# Designing a minibinder against D,D-heptose 1,7-bisphosphate phosphatase

The target was D,D-heptose 1,7-bisphosphate phosphatase from Bacillales. Its site was a patch of loops and helices, engaged by two helices of an 80-residue minibinder.

Target sequence: MKAFFLDRDGVINESHHVNRAKDLVLLPGVPEAIRMLGELGYETFVVTNQGGVGLGYMTKRDLERIHRYMKQLIEEGGGKLREIRACIHKPRHGCGCRKPKPGMLLDLIMRYDIDRTQSFMVGDRDVDIEAGQAASVRAVFIGEKAPAGIEPDFVYPSLYEAVKELHNQGILQA

Starting binder: QHMTTEEKVKKADRLNELAVKLFHANKKPSKEFTRVLNRFIDAYFYFSDKVEKGASDKIIDKFFDLATESFEKLEKLAQQ

Predicted complex (target, then binder):
Amino acid sequence: MKAFFLDRDGVINESHHVNRAKDLVLLPGVPEAIRMLGELGYETFVVTNQGGVGLGYMTKRDLERIHRYMKQLIEEGGGKLREIRACIHKPRHGCGCRKPKPGMLLDLIMRYDIDRTQSFMVGDRDVDIEAGQAASVRAVFIGEKAPAGIEPDFVYPSLYEAVKELHNQGILQA
Amino acid sequence: QHMTTEEKVKKADRLNELAVKLFHANKKPSKEFTRVLNRFIDAYFYFSDKVEKGASDKIIDKFFDLATESFEKLEKLAQQ
């Protein structure tokens, strides 16, 4: 199995904090990009830090509602998500899952027998690149340029541009 | 004033507890309240992550100050 692991905030939706489903707004071209990945034979996962649950801004049930709504919007555009993994722990909890730790990626890789060499982690922050590379998965930074001190494998302004350009360059194999 | 990192963590954690209460008390938040709340939450997470990583005092203080300033604005908005 070959996979794309997507950060949620700043990759799929425009706000970095979403506490209610009505606050979720997809970035342009996200459902189309995920649909294109499915057509190329990639499974798409979401890997997100959601410490707002542990801090008390929302419940686990609230997060489930947000993710159900997000999944619905993506599906309406022809995209499909295989699984959504979230770290809900508050800061300094000592868990193994909060990015930049690779725990969520490693769990998905193991359970789905994912080929790391054909797979990508996509995120808009340093912790996403670090988590992907710690799991030996190529890392795509979303933004104008990478932050100082990190070395992503690719840089694109959006998920849609990343998928389009990686495909055009023959990097994504059907 | 020269707060220790431990004192900054205690203050930031207290500000976050108050922000959670302000969020839940505001059933119809304005766009500005939501924007300032999200700025506070982001600054709080960056502060917490940089402390845990052992970042420089300069970096820690940047996000601590942003969190404090954002909270002060949030509190004023909650009084309206």

All structures and outcomes here were computed, and none was checked by experiment. Each step was compared with the baseline, the best design up to that point.

## Around the target's Arg92, His17 and Tyr57

Step 1, Asp13Tyr, replaced a first-helix aspartate that formed a salt bridge with the target's Arg92. It ranked lower. The tyrosine only grazed target Lys90, and binder Ser48 also lost its hydrogen bond to Arg92, suggesting that the ring suited this polar edge poorly.

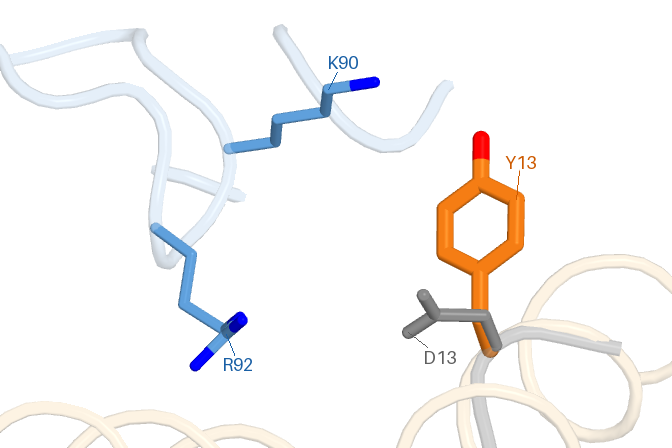
Asp13Tyr near target Lys90 and Arg92, with the old side chain gray, the new one orange and target residues blue. The close-ups each come from a single predicted structure, whose polar contacts are dashed; a bond that most other predictions lack is treated as absent in the text.

Step 2, Ile41Arg, changed a second-helix residue that packed against target His17 and Tyr57. It ranked higher and became the baseline. Arginine kept that packing and added hydrogen bonds to target His17 and Asn19, although binder Asn16 stopped packing on Tyr57. Its long stem probably stood in for isoleucine while its tip reached polar partners.

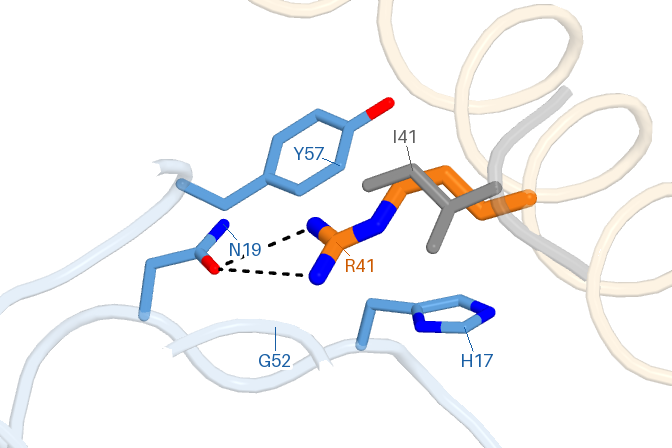
Ile41Arg with target His17, Asn19, Gly52 and Tyr57.

Step 3 was Asp42Glu/Glu52Asp, both in the second helix. Asp42 had bonded to target His17 and Arg125, and Glu52 had rested on target Arg92. The predicted effect was negative. Glu42 kept the Arg125 salt bridge and hydrogen-bonded to His17 through backbone, while Asp52 scarcely reached Arg92. With charges unchanged, side-chain length probably mattered at one or both positions.

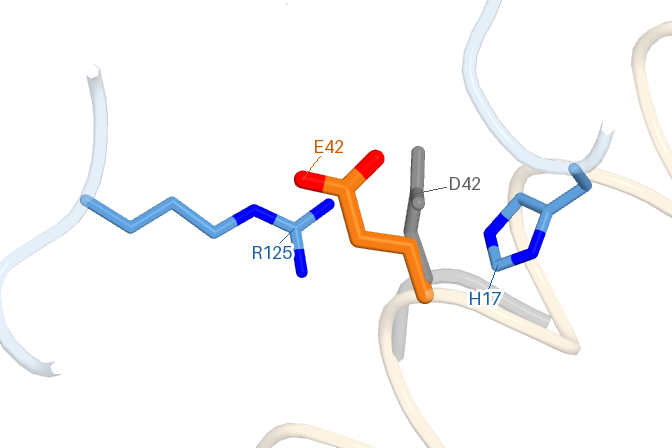
Asp42Glu with target His17 and Arg125.

Step 4, Leu37Phe, enlarged a second-helix residue that only brushed target Tyr57. It was predicted to be highly damaging. The ring packed on Tyr57, but binder Val20, Phe23 and Phe45 lost packing with target Gly56, Asn19 and His17, respectively. The extra bulk may have pried its neighbours away.

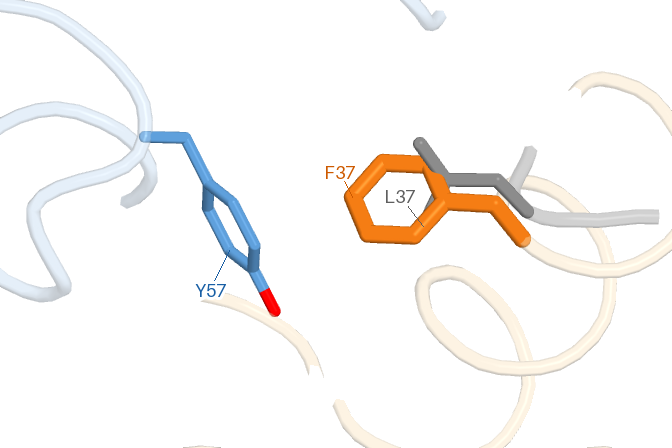
Leu37Phe beside target Tyr57.

## The middle of the site and its charged rim

Step 5 was Asn16Ser/Phe45Asp. Asn16, in the first helix, had touched target Leu55 and hydrogen-bonded to Tyr57; Phe45, in the second, had packed against target His17, Gly51, Leu55, Pro91 and Arg98. The pair was expected to help and was carried forward. Both new residues made only faint contact, but binder Leu37 now packed on Tyr57, and Ser48 on target Arg92. Smaller side chains may have let the helices settle, though neither substitution could be credited alone.

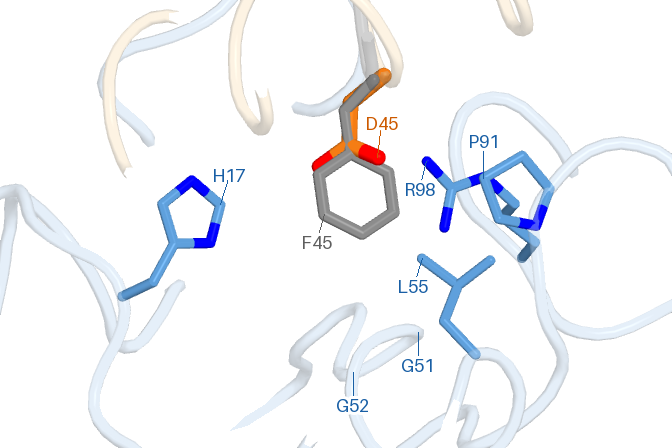
Phe45Asp with target His17, Gly51, Gly52, Leu55, Pro91 and Arg98.

Step 6, Asp49Ser, removed a second-helix salt bridge to target Arg98. It ranked about level, so the baseline stayed. Serine just brushed target Val127, and binder Lys53 gained a salt bridge to target Asp126, perhaps offsetting the loss.

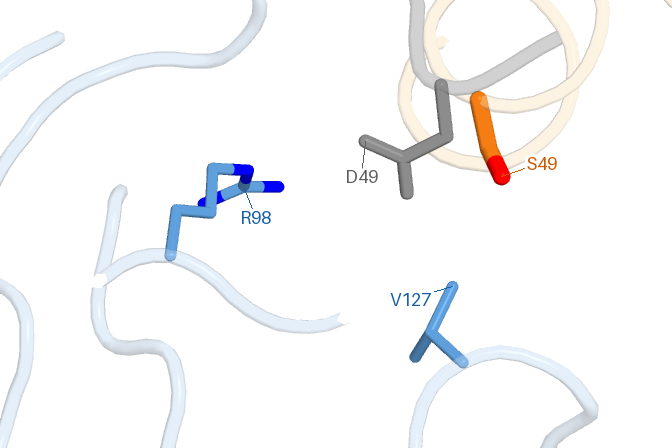
Asp49Ser with target Arg98 and Val127.

Step 7, Asp13Asn/Lys53Gln, neutralized the binder's partners for target Arg92 and Glu130. It was predicted to be tolerated, with no gain. Asn13 had no lasting contact, Gln53 only slight ones, and binder Tyr44 and Ser48 lost hydrogen bonds to Arg92, on which binder Val9 now packed. Neither salt bridge seemed essential, perhaps because exposed charges are also well satisfied by water.

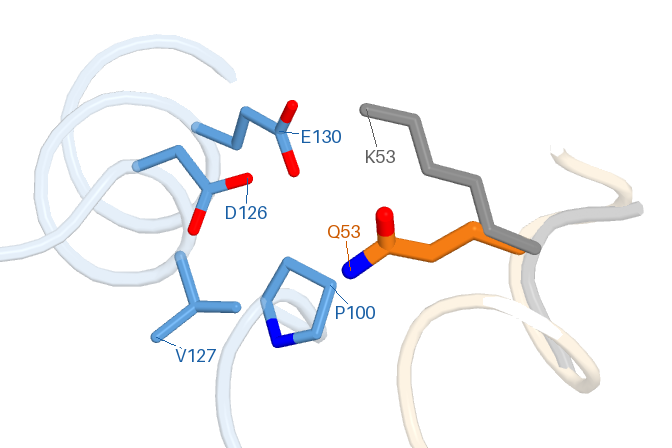
Lys53Gln with target Pro100, Asp126, Val127 and Glu130.

Step 8, Tyr46Gln, replaced a second-helix ring that packed on and hydrogen-bonded to target Arg125. The predicted effect was neutral. Glutamine hardly met Arg125, suggesting that the ring's contacts were dispensable while binder Asp42 still paired with that arginine.

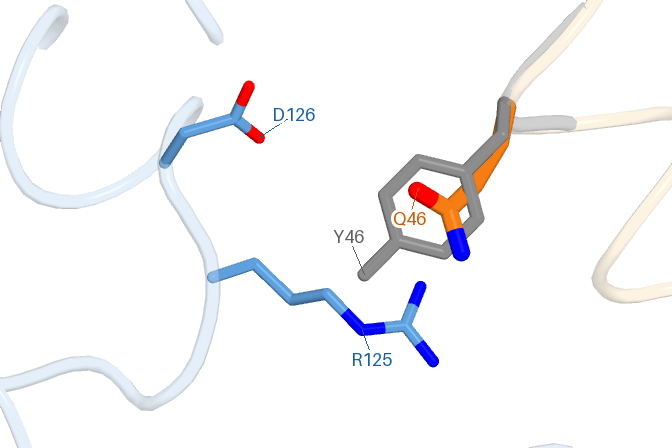
Tyr46Gln with target Arg125 and Asp126.

Step 9 was Leu22Tyr/Lys53Ala. Leu22, in the first helix, had no consistent target contact, while Lys53 paired with target Glu130. The ranking hardly moved. Neither new residue engaged the target, again suggesting that this salt bridge contributed little.

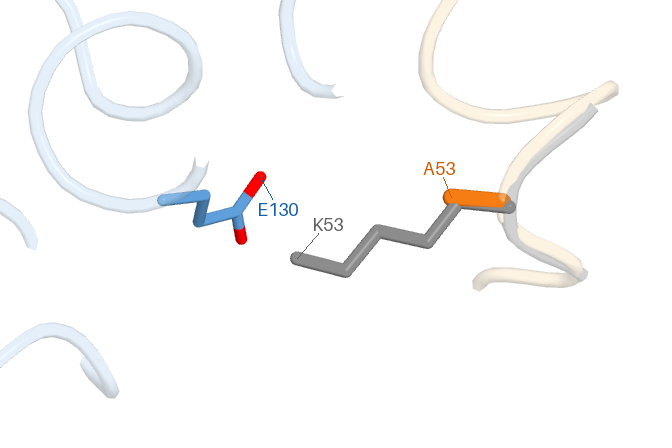
Lys53Ala near target Glu130.

Step 10 was Phe23Leu/Glu52Arg. Phe23, in the first helix, had packed against target Asn19 and Tyr57; Glu52 had rested on target Arg92 and paired with Lys101. The combination was expected to hurt. Leu23 made only glancing contact, Arg52 held none, and binder His24 and Leu37 stopped packing on Tyr57. The lost ring, a positive charge facing basic residues, or both could have been responsible.

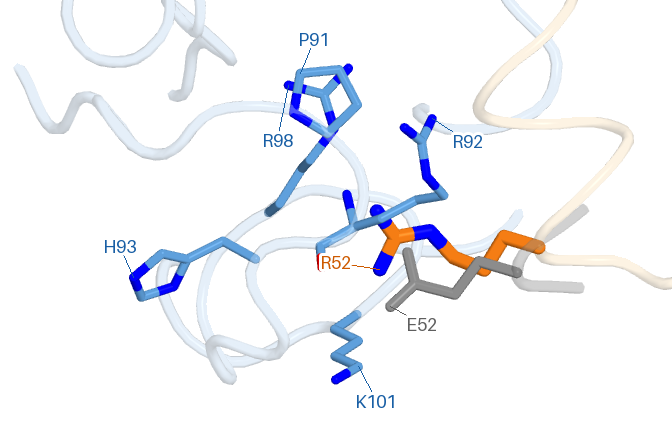
Glu52Arg with target Pro91, Arg92, His93, Arg98 and Lys101.

Step 11, Asp49Asn/Glu52Gln, put amides in place of the acids that paired with target Arg98 and Lys101. It was predicted to be tolerated but offered no advantage. Both salt bridges disappeared, yet Gln52 still packed on target Arg92, and binder Asp45 took over Arg98, which may have compensated.

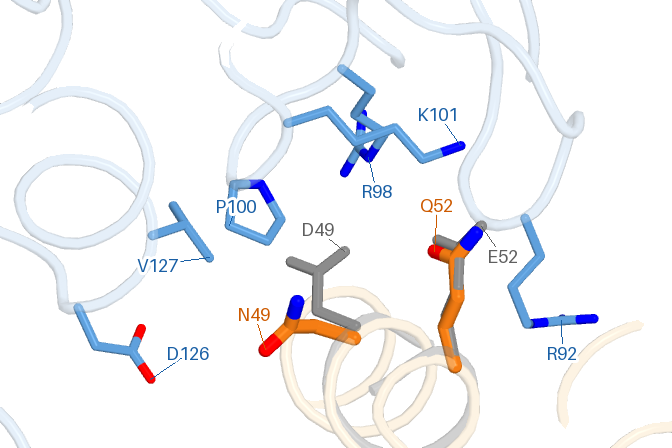
Glu52Gln and Asp49Asn with target Arg92, Arg98, Pro100, Lys101, Asp126 and Val127.

## Beside the target's His17, Gly56 and Leu55

Step 12, Asn38His, changed a second-helix residue lying against target His17. It ranked alongside the baseline. Histidine preserved that packing, and the salt bridge to target Arg125 passed from binder Asp42 to Asp49, an apparently even exchange.

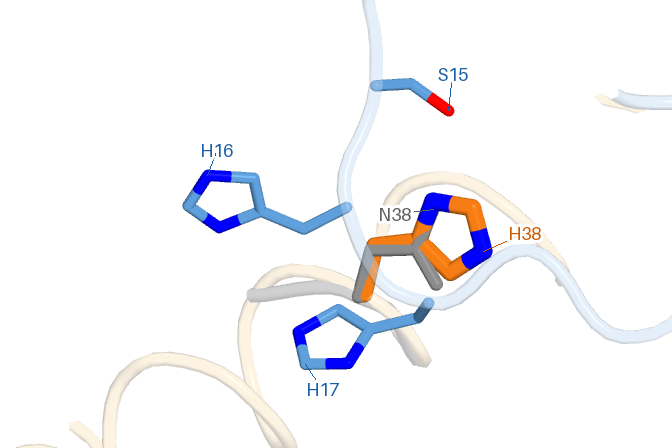
Asn38His with target Ser15, His16 and His17.

Step 13, Val20Trp, enlarged a first-helix residue nestled against target Gly56 and Tyr57. It ranked far lower. Tryptophan packed on Gly56 and hydrogen-bonded to its backbone, but no longer packed on Tyr57. Binder His24 also lost packing with Tyr57, and Phe23 with target Asn19. As at position 37, a large ring seemed to disrupt more than it added.

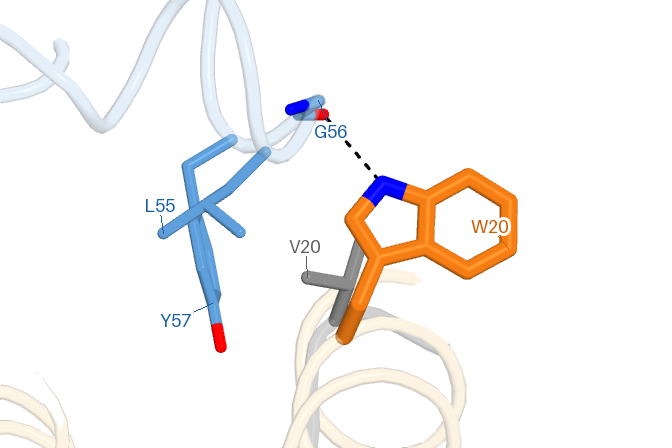
Val20Trp with target Leu55, Gly56 and Tyr57.

Step 14 was Tyr44Gln/Asp45Phe, in the second helix. Tyr44 had covered target Leu55 and Pro91 and hydrogen-bonded to Arg92, whereas Asp45 had only light contacts. The predicted effect was negative. Gln44 lost hold of the target, and the restored Phe45 lay against target Arg125 and Val127, away from its original partners. Binder Asp49 left target Arg98 and sat near the like charges of Asp126 and Glu130. Either lost packing or returning bulk could have driven the decline.

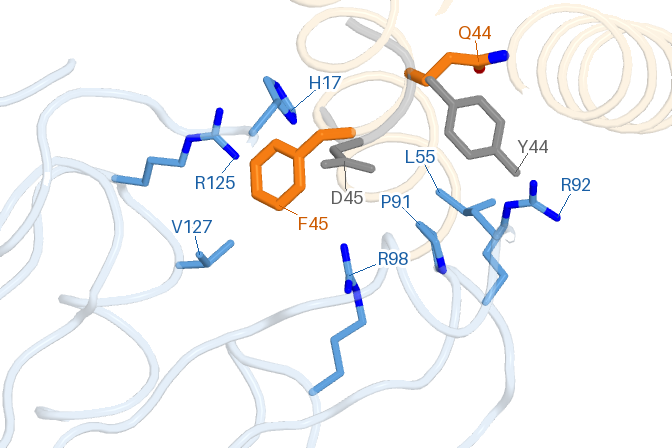
Asp45Phe and Tyr44Gln with target His17, Leu55, Pro91, Arg92, Arg98, Arg125 and Val127.

## The flanks of the binder's helices

Step 15, Asp13Arg/Leu37Ala, altered the salt-bridge partner of target Arg92 and a leucine now packed against target Tyr57. It was expected to hurt severely. No reliable pose emerged, so new contacts could not be assigned. Repulsion from Arg92 and a gap beside Tyr57 were both plausible causes.

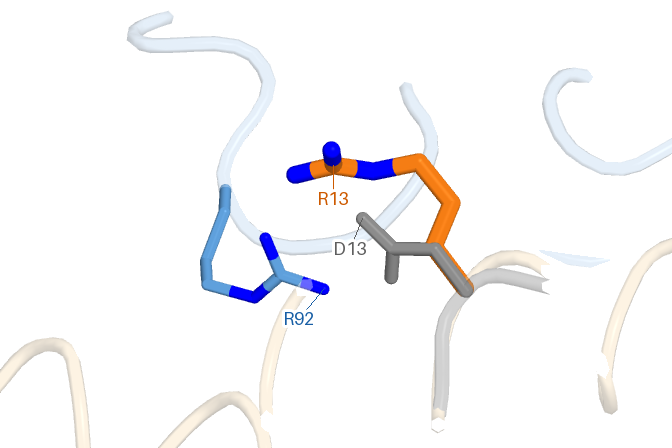
Asp13Arg near target Arg92, with the variant laid onto the earlier design's pose.

Step 16, Arg14Lys, changed a first-helix residue with no stable target contact. The predicted effect was negligible. Lysine kept the charge and likewise stayed clear of the target, which probably explained the indifference.

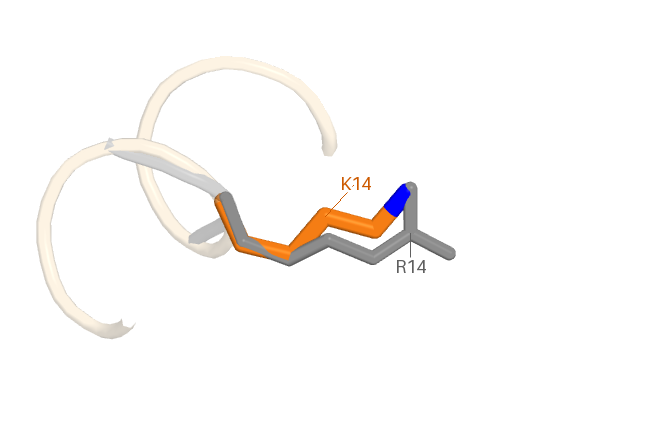
Arg14Lys, with no target residue close enough to be drawn.

Step 17, Asp45Glu/Asp49Glu, lengthened two acids: Asp45 had skimmed target His17, Pro91 and Arg98, and Asp49 had paired with Arg98. It ranked about the same. Glu45 remained loosely engaged, while Glu49 packed on target Val127, took target Arg125 from binder Asp42 and approached the like charge of target Asp126. Gains and losses apparently cancelled.

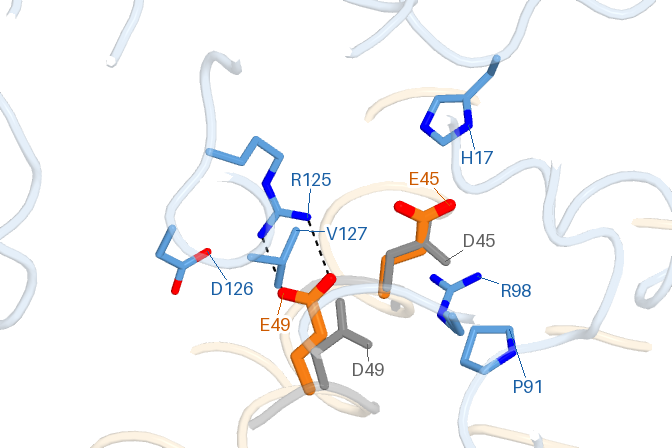
Asp49Glu and Asp45Glu with target His17, Pro91, Arg98, Arg125, Asp126 and Val127.

## What the target wants from a binder

The best design was Asn16Ser/Ile41Arg/Phe45Asp, from steps 2 and 5. It ranked far higher than the start and had a confidently predicted interface.

Final binder: QHMTTEEKVKKADRLSELAVKLFHANKKPSKEFTRVLNRFRDAYDYFSDKVEKGASDKIIDKFFDLATESFEKLEKLAQQ

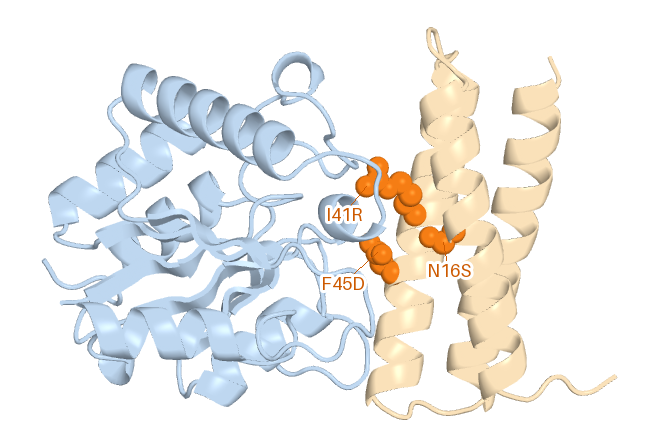
The final complex, with the target pale blue, the binder pale orange and side chains that differ from the start as orange spheres.

The predictions favored a close fit around the target's His17, Asn19, Gly56 and Tyr57. Binder Arg41, which combined packing with hydrogen bonds there, was the only substitution shown to help by itself. Binder positions 20 and 37 suited modest aliphatic side chains, valine and leucine, and large aromatics at either were predicted to be very damaging.

The models also favored small polar residues at binder positions 16 and 45 together, with glutamate tolerated at 45. Keeping binder Phe23 against target Tyr57, Tyr44 over target Leu55 and Pro91, and Asp42 beside target His17 looked prudent, though each was changed only alongside another residue.

The rim was more forgiving, with binder positions 46, 49 and 53 giving up their polar bonds at little predicted cost. Near target Arg92, the predictions favored an acid or its matching amide at binder positions 13 and 52. They argued against tyrosine at 13 and, on evidence from paired substitutions only, against arginine at either position or a shorter acid at 52.